The target is uracil-DNA glycosylase from Geladintestivirus 1, a member of the enzyme family that removes uracil from DNA. The site spans a helical surface, where hydrophobic side chains lie among lysines, and the neighbouring strands and loops. The binder is a 66-residue minibinder that presents two helices to it.

Target sequence: MLKNNCNNCALRLFNDKCYNISGNGAWINNAFIIISNIDNNAYKHKDIDFSKQIEIMNSIAISSTGGEKVTDVAYLTPLIKCREINYIADSNTINCCIKNLGIEFKTYNPKYILVTGSAVERFLNTSIHDNLNKIFVTKNNRYYFVNYSPFIKEYDTIKFELFKKYLIKFINVIKTNNMNEYEILRI

Starting binder sequence: MEFDDDDDDSSRRRRQRREFLRMFGKTLKPLYEGIVEDDDDDGDDEVKEEYREELEDIMELAGVKF

Modelled complex:
């Protein structure tokens, strides 16, 4: 069980018992998928596997891979690991949870990191649309990808088709290391 | 498939680096702190050092004090 940095977090004040929901998933491809926060279904079950976001991604992954869930190929974790029902995380709270993400990075040491939804703005401080076809590569060959939230399915059909396309491409890259269809941005 | 645009390669790379630093720079410090300041002394020092090398270079270029 991973340690956490929740002692100074304002979200603890708004949850009767501070409950930190960790990520889950497979390590076989050294891949993280970061979702923005815990939805109500995951919170009720105290289990990230009940996330509606993961359900949407699993449907796409099963269809495209012939039976694998997204949690069979990657580790999925929320950026904000507690409820945001009565309190929306400010920058100080987000930074506390990013420290917890740092513990996950150290522990699991991912090579491929997909950031989705509002986590793209909150963690990477950038937009999604202009960066869907890009991979940002660090000195030690860590590969960062961005995508829309899976919840875009409910709001924008065109963006959901892009979400599906680039989720499928991400899954193929983590299995094959073939990045030929992306623009590579080394840093 | 993207066709190579080597005529502006140096200028394009500088723009791409600035864009990534803008994208990532504001949250690198707490990520770095979570990785390197973890008080689990049984941690993997090689992994911490690898991240230290990688992230400190990025934070220095972004002007983030660490």
């Amino acid at each position: 069980m991973l340690k956490n940095n929740c002692n100074n977090c304002a979200l603890r004040l708004f949850n009767d018992k501070c409950y930190n929901i960790s990520g889950n998933g497979a390590w076989i491809n050294n891949a993280f998928i970061i979702i923005s926060n815990i939805d109500n279904n995951a919170y009720k079950h105290k289990d990230i596997d009940f996330s509606k976001q993961i359900e949407i991604m699993n449907s796409i992954a099963i269809s495209s891979t012939g039976g694998e869930k997204v949690t069979d190929v990657a580790y999925l974790t929320p950026l904000i690991k507690c409820r945001e029902i009565n309190y929306i995380a400010d920058s100080n709270t987000i930074n506390c949870c990013i420290k917890n993400l740092g513990i996950e990075f150290k522990t699991y040491n991912p090579k491929y990191i997909l950031v989705t939804g509002s986590a793209v703005e909150r963690f990477l401080n950038t937009s999604i649309h202009d960066n869907l076809n890009k991979i940002f590569v660090t000195k030690n060959n860590r590969y960062y990808f961005v995508n829309y939230s899976p919840f875009i399915k409910e709001y924008d059909t065109i963006k959901f088709e892009l979400f599906k396309k680039y989720l499928i491409k991400f899954i193929n890259v983590i299995k094959t290391n073939n990045m030929n269809e992306y623009e590579i941005l080394r840093i | 498939m993207e066709f190579d645009d080597d005529d502006d390669d140096s200028s394009r790379r500088r723009r791409q680096r600035r864009e990534f630093l803008r994208m990532f720079g504001k949250t690198l410090k707490p990520l770095y702190e979570g990785i390197v300041e973890d008080d689990d002394d049984d941690g993997d020092d090689e992994v911490k050092e690898e991240y230290r090398e990688e992230l400190e270079d990025i934070m220095e270029l972004a002007g983030v004090k660490f």

All structures and binding effects here are computed, not measured.

At the start, binder helix 1 lays F20, F24, L31 and I35 against a largely hydrophobic stretch of the target that includes I98, F105, F123 and F136. Helix 2 is the more polar partner, with binder E50, Y51 and E54 gathered around target R142. Each mutant is made from the best binder so far, the working design.

We begin with F to Y at position 20, in helix 1, where the phenylalanine rests on target F136 and I187. The mutant's predicted grip is about the same as before, so F20 stays. The tyrosine keeps target F136, trades I187 for L185 and hydrogen bonds to N131. An added hydrogen bond may do little more than repay the cost of taking a hydroxyl out of water.

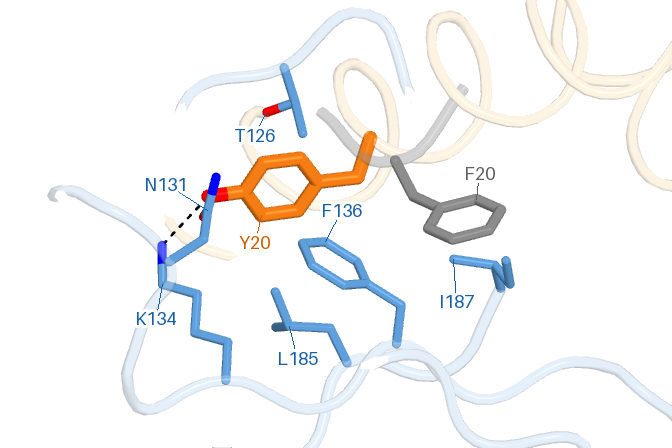
F to Y at position 20, with the old side chain gray, the new one orange, and target residues including N131, F136 and L185 blue. Each close-up shows one of several predicted models, with close polar atoms joined by dashes; a bond that most other predictions lack is treated as absent in the text.

Next is P to A at position 30, a helix 1 proline lying against target N95 and I98. Following this mutation, the binder is expected to bind more tightly, and A30 enters the working design. The binder shifts, and the alanine meets target I98 and L101. Proline lacks the amide hydrogen a helix needs, so alanine probably allows a more regular helix here.

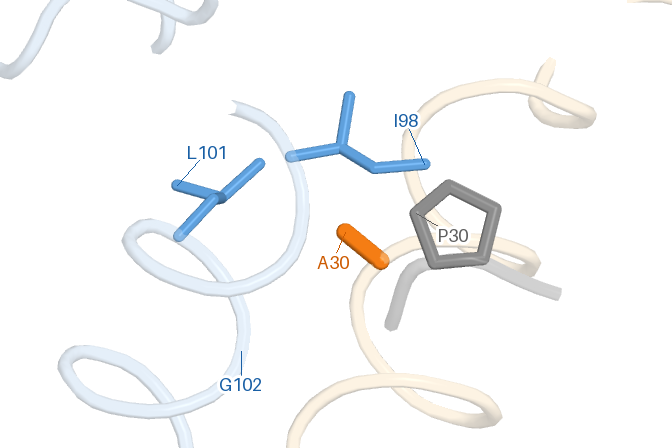
P to A at position 30 near target I98, L101 and G102, with the old binder overlaid on the new pose.

The adjacent mutation, L to W at position 31, replaces a leucine that now leans on target F105. As far as predicted binding goes, it is severely detrimental. No reliable placement of the binder emerges, so I can only infer that the indole is too bulky to fit against the target helix.

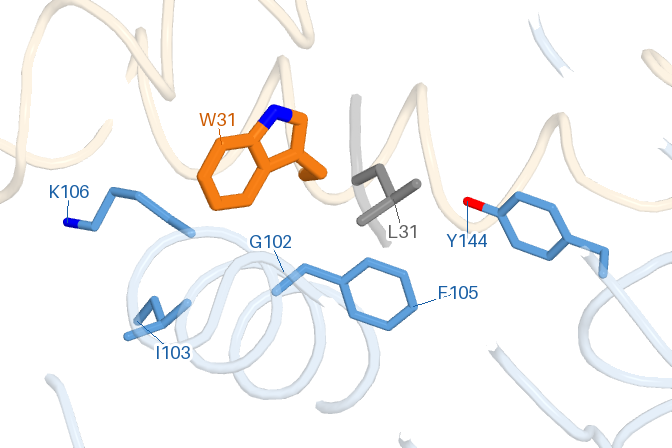
L to W at position 31, with target G102, F105, K106 and Y144.

In helix 2, E to A at position 54 removes a glutamate that hydrogen bonds to target T138 and N140 and forms a salt bridge with R142. The computed outcome is a steep decline in binding, with no convincing docked arrangement. A methyl group cannot replace those polar interactions, which suggests that they anchor this helix.

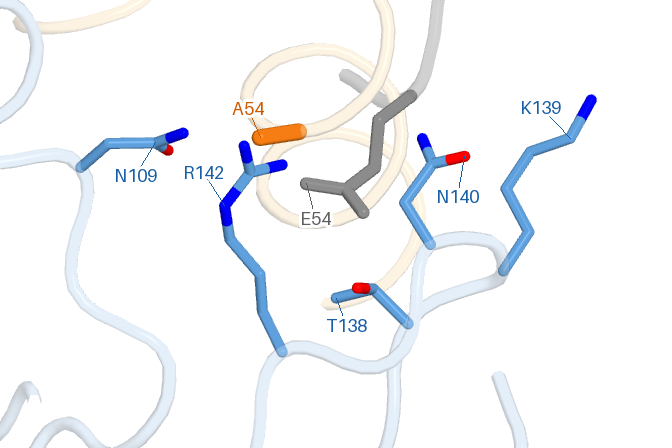
E to A at position 54, overlaid on the earlier pose beside target T138, N140 and R142.

E to R at position 19 reverses the charge of a helix 1 residue that hydrogen bonds to target N131. The predicted verdict on binding is steady, and E19 is retained. The arginine finds no lasting partner, but the binder shifts and its E53 gains a hydrogen bond to target N140. Gains and losses may roughly cancel.

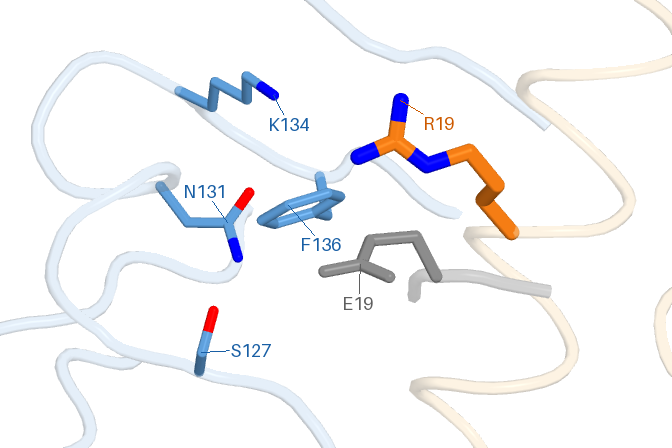
E to R at position 19, with target S127, N131, K134 and F136.

Now take R to P at position 22 with I to T at position 58. In helix 1, R22 only grazes target E121 and F123, while I58 in helix 2 sits against target I187. This mutant's modelled grip is looser, and it is set aside. In the shifted pose, P22 has no persistent contact and T58 scarcely reaches target I187. Either a proline within the helix or the smaller hydrophobic surface could be responsible.

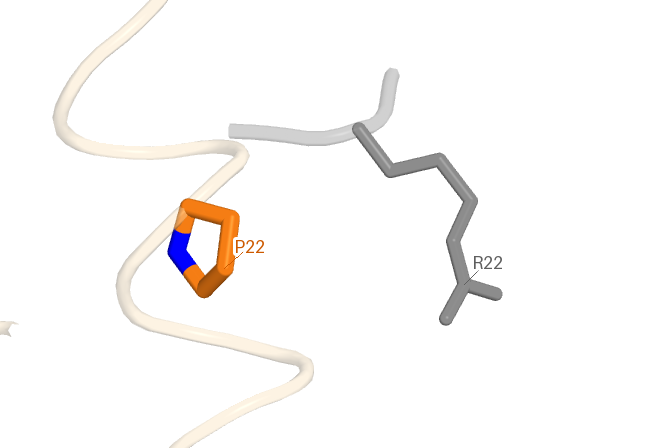
R to P at position 22, with the old binder overlaid on the new pose and no target residue near enough to draw.

Another pair is F to L at position 24 and Y to E at position 51. Binder F24 nestles among target V115, F136, Y144, F145 and V146, while Y51 lies on target F105 and hydrogen bonds to N109 and R142. With these mutations, the binder is expected to bind far less tightly, and it cannot be placed with confidence. Both rings plausibly matter, but their contributions cannot be separated.

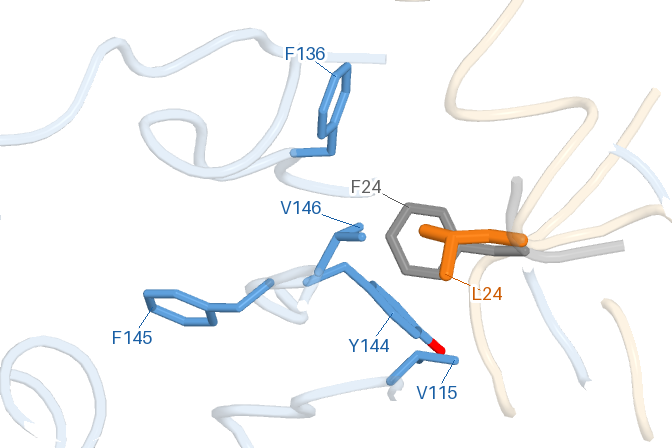
F to L at position 24, with target V115, F136, Y144, F145 and V146.

E to S at position 19 revisits the glutamate bonded to target N131. For predicted binding, this is detrimental. The serine makes no stable contact, and the pose moves. Arginine gave up the same hydrogen bond without penalty, so that loss alone is no explanation. Serine's weaker preference for helices may be the difference.

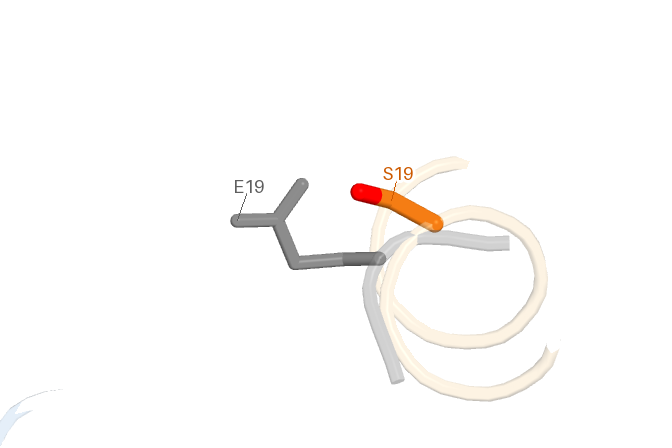
E to S at position 19, with the old binder overlaid on the new pose and no target residue within drawing range.

A triple mutant combines R to H at position 22, M to N at position 23 and E to S at position 54. Binder R22 is peripheral, M23 touches target N131, F136 and V146, and E54 ties into target T138, N140 and R142. The result is a large drop in computed binding, without a trustworthy pose. Given the alanine result, losing E54 could suffice, so we learn little about the other two mutations.

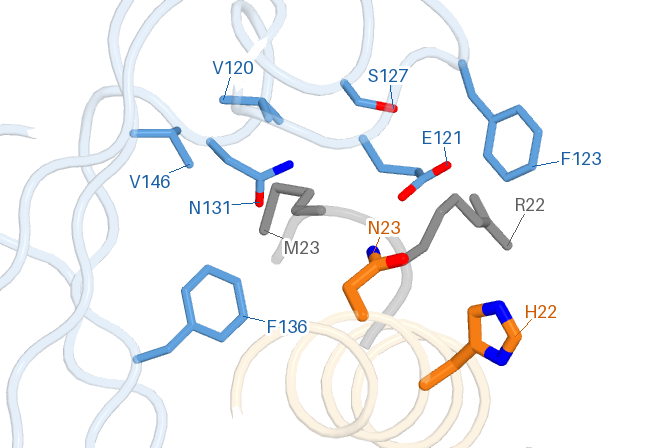
M to N at position 23 and R to H at position 22, overlaid on the earlier pose near target E121, F123, N131 and F136.

Along helix 1 come R to M at position 13, R to S at position 17 and I to P at position 35. Binder R13 brushes the target's C terminus, R17 hydrogen bonds to the backbone of target I187, and I35 covers target G102, F105 and K106. The verdict is much worse predicted binding, with no dependable pose. I suspect the proline, which could distort a helical turn at the interface, though it is not tested alone.

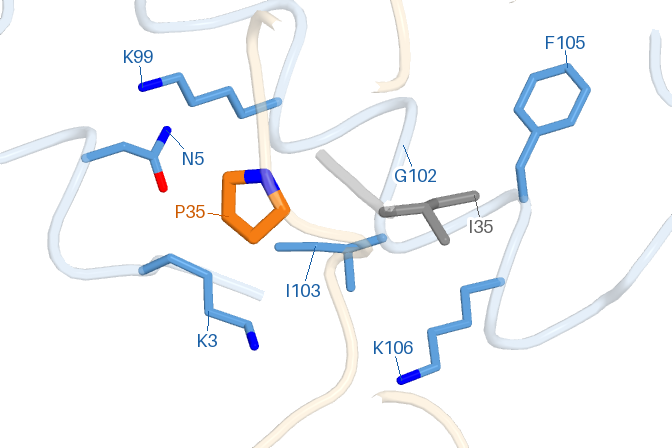
I to P at position 35, overlaid on the earlier pose beside target G102, F105 and K106.

Also in helix 1 are M to N at position 23, T to N at position 27 and L to Y at position 28. Binder M23 lies against target N131, F136 and V146, T27 meets target F105, and L28 just reaches target Y144. The mutant's predicted grip is tighter, and all three mutations join the working design. The binder resettles, with N23 against target N125 and Y28 only skimming target R142 and Y144. Binder N27 contacts target I98 and F123 and hydrogen bonds to the backbone of R122 and F123. An amide satisfying exposed backbone groups is an attractive explanation, but the credit belongs to the set.

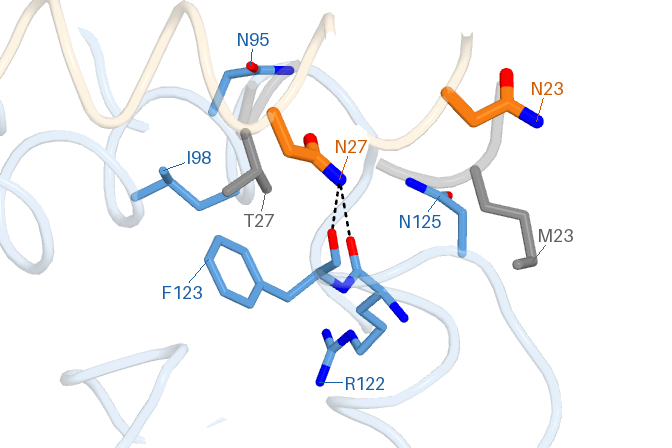
T to N at position 27 and M to N at position 23 near target I98, R122, F123 and N125, with the old binder overlaid on the new pose.

L to A at position 31 is then paired with E to Q at position 54. The leucine fits among target I98, L101, G102 and F105, and the glutamate still pairs with target R142. After these mutations, the binder is predicted to bind much less tightly, and its placement is uncertain. Alanine probably leaves a hydrophobic gap, while glutamine keeps the glutamate's shape but loses its charge. Either could be costly.

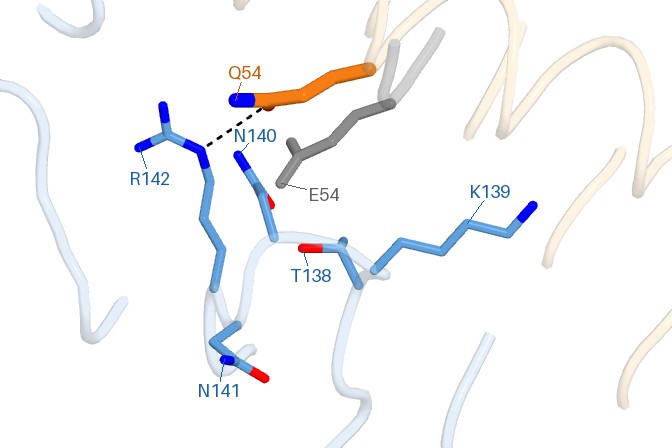
E to Q at position 54, with target T138, N140 and R142.

Consider N to G at position 23 with E to S at position 50. Binder N23 touches target N125, while E50 in helix 2 contacts target N140 and forms a salt bridge with R142. In terms of modelled binding, the pair is beneficial, and both are carried forward. G23 hardly touches target N125, but the backbone of binder E19 now hydrogen bonds to it. S50 keeps a backbone hydrogen bond to target N140 and adds side-chain bonds to N140 and R142. Smaller residues may let the helices seat more closely, though neither mutation is isolated.

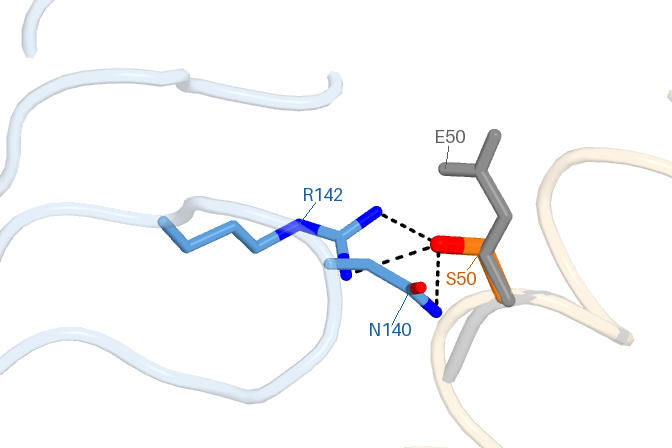
E to S at position 50, with target N140 and R142.

R to M at position 17 and G to Y at position 34 alter two marginal helix 1 contacts, R17 near target R186 and I187, and G34 near target K99, G102 and I103. The predicted outcome for binding is a sharp decline. M17 rests on target I187 and Y34 on target K99 and I103, but binder E33 loses its salt bridge to K99, and binder D38 its packing against target K106. The tyrosine may crowd its neighbours, although the contacts do not clearly explain so large a loss.

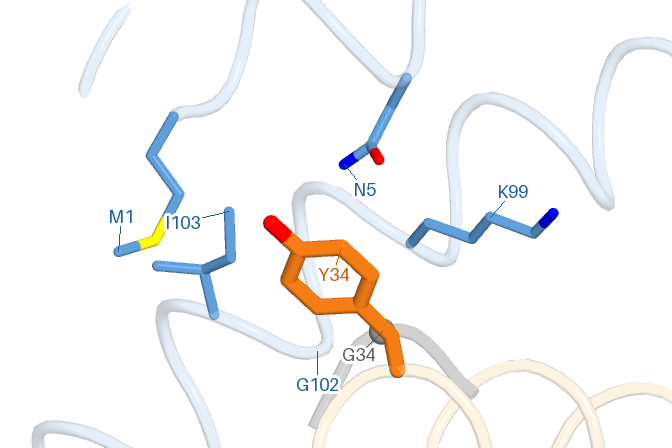
G to Y at position 34, with target K99, G102 and I103.

Next come L to F at position 31, G to Q at position 34 and D to H at position 57. Binder L31 sits among target I98, L101, G102, F105 and F123, G34 makes only glancing contact, and D57 in helix 2 touches target K139. Here the computed verdict is worsened binding. Q34 hydrogen bonds to target N5 and H57 to the backbone of target I187, but F31 lacks the contacts with target I98 and F123, and binder A30 leaves target N95 and I98. Bonds at the rim apparently fail to offset poorer central packing.

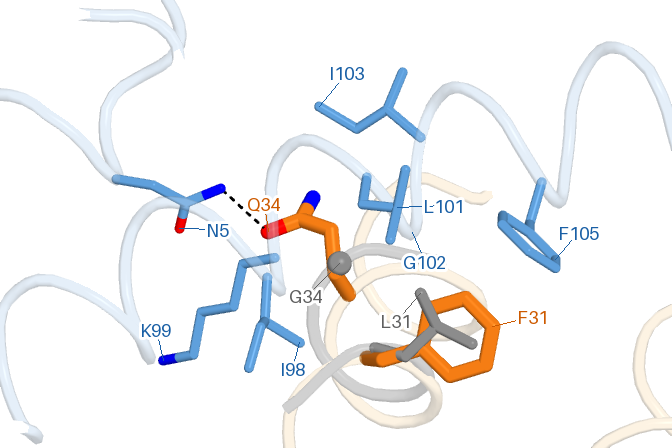
L to F at position 31 and G to Q at position 34, with target N5, K99, L101, I103 and F105.

L to F at position 31 also appears with E to D at position 33. The leucine occupies the same hydrophobic patch, and E33, in helix 1, forms a salt bridge with target K99. The predicted grip is essentially unchanged, so the working design stands. F31 keeps the leucine's partners except target I98, while the shorter D33 barely reaches target K99. Phenylalanine thus seems tolerable, and this salt bridge dispensable, at least in combination.

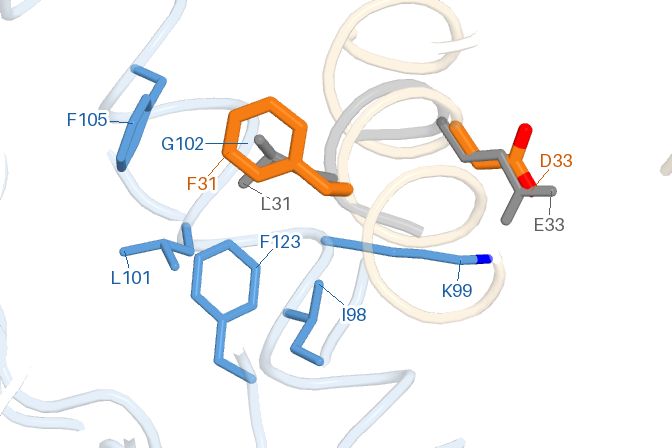
L to F at position 31 and E to D at position 33, with target I98, K99, F105 and F123.

The best design overall differs from the start by G23, N27, Y28, A30 and S50. It is predicted to bind far better than the starting binder, and its interface is modelled with confidence.

Final binder sequence: MEFDDDDDDSSRRRRQRREFLRGFGKNYKALYEGIVEDDDDDGDDEVKESYREELEDIMELAGVKF

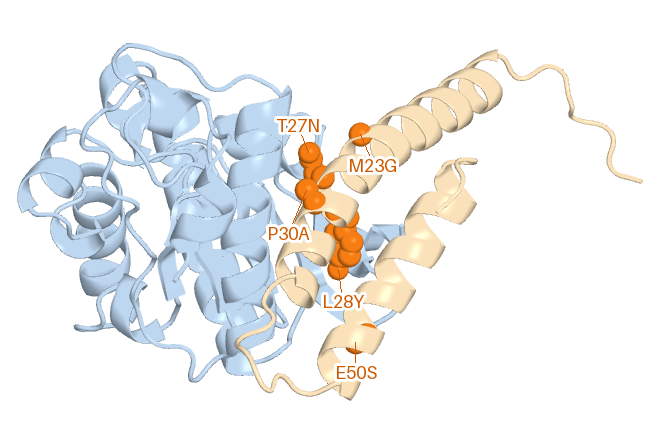
The whole final complex, with the target pale blue, the binder pale orange and side chains that differ from the start as orange spheres.

For this target, the predictions favor a largely hydrophobic face on binder helix 1. That means aromatic residues at positions 20 and 24 against target F123, L124, F136 and I187, alanine rather than proline at 30, and leucine or perhaps phenylalanine at 31 against target F105. Binder N27, reaching the target backbone, is favored alongside G23 and Y28, though none is tested alone. On helix 2 they favor a polar network around target T138, N140 and R142, most clearly through glutamate at 54, accompanied by tyrosine at 51 and serine at 50.

The predictions argue against removing the carboxylate at binder position 54, or placing tryptophan at 31 or serine at 19. Less certainly, because these come in combinations, they disfavor prolines at 22 and 35, large residues at 34, and loss of the rings at 24 and 51. An extra contact at the edge is not in itself a reason to expect tighter binding.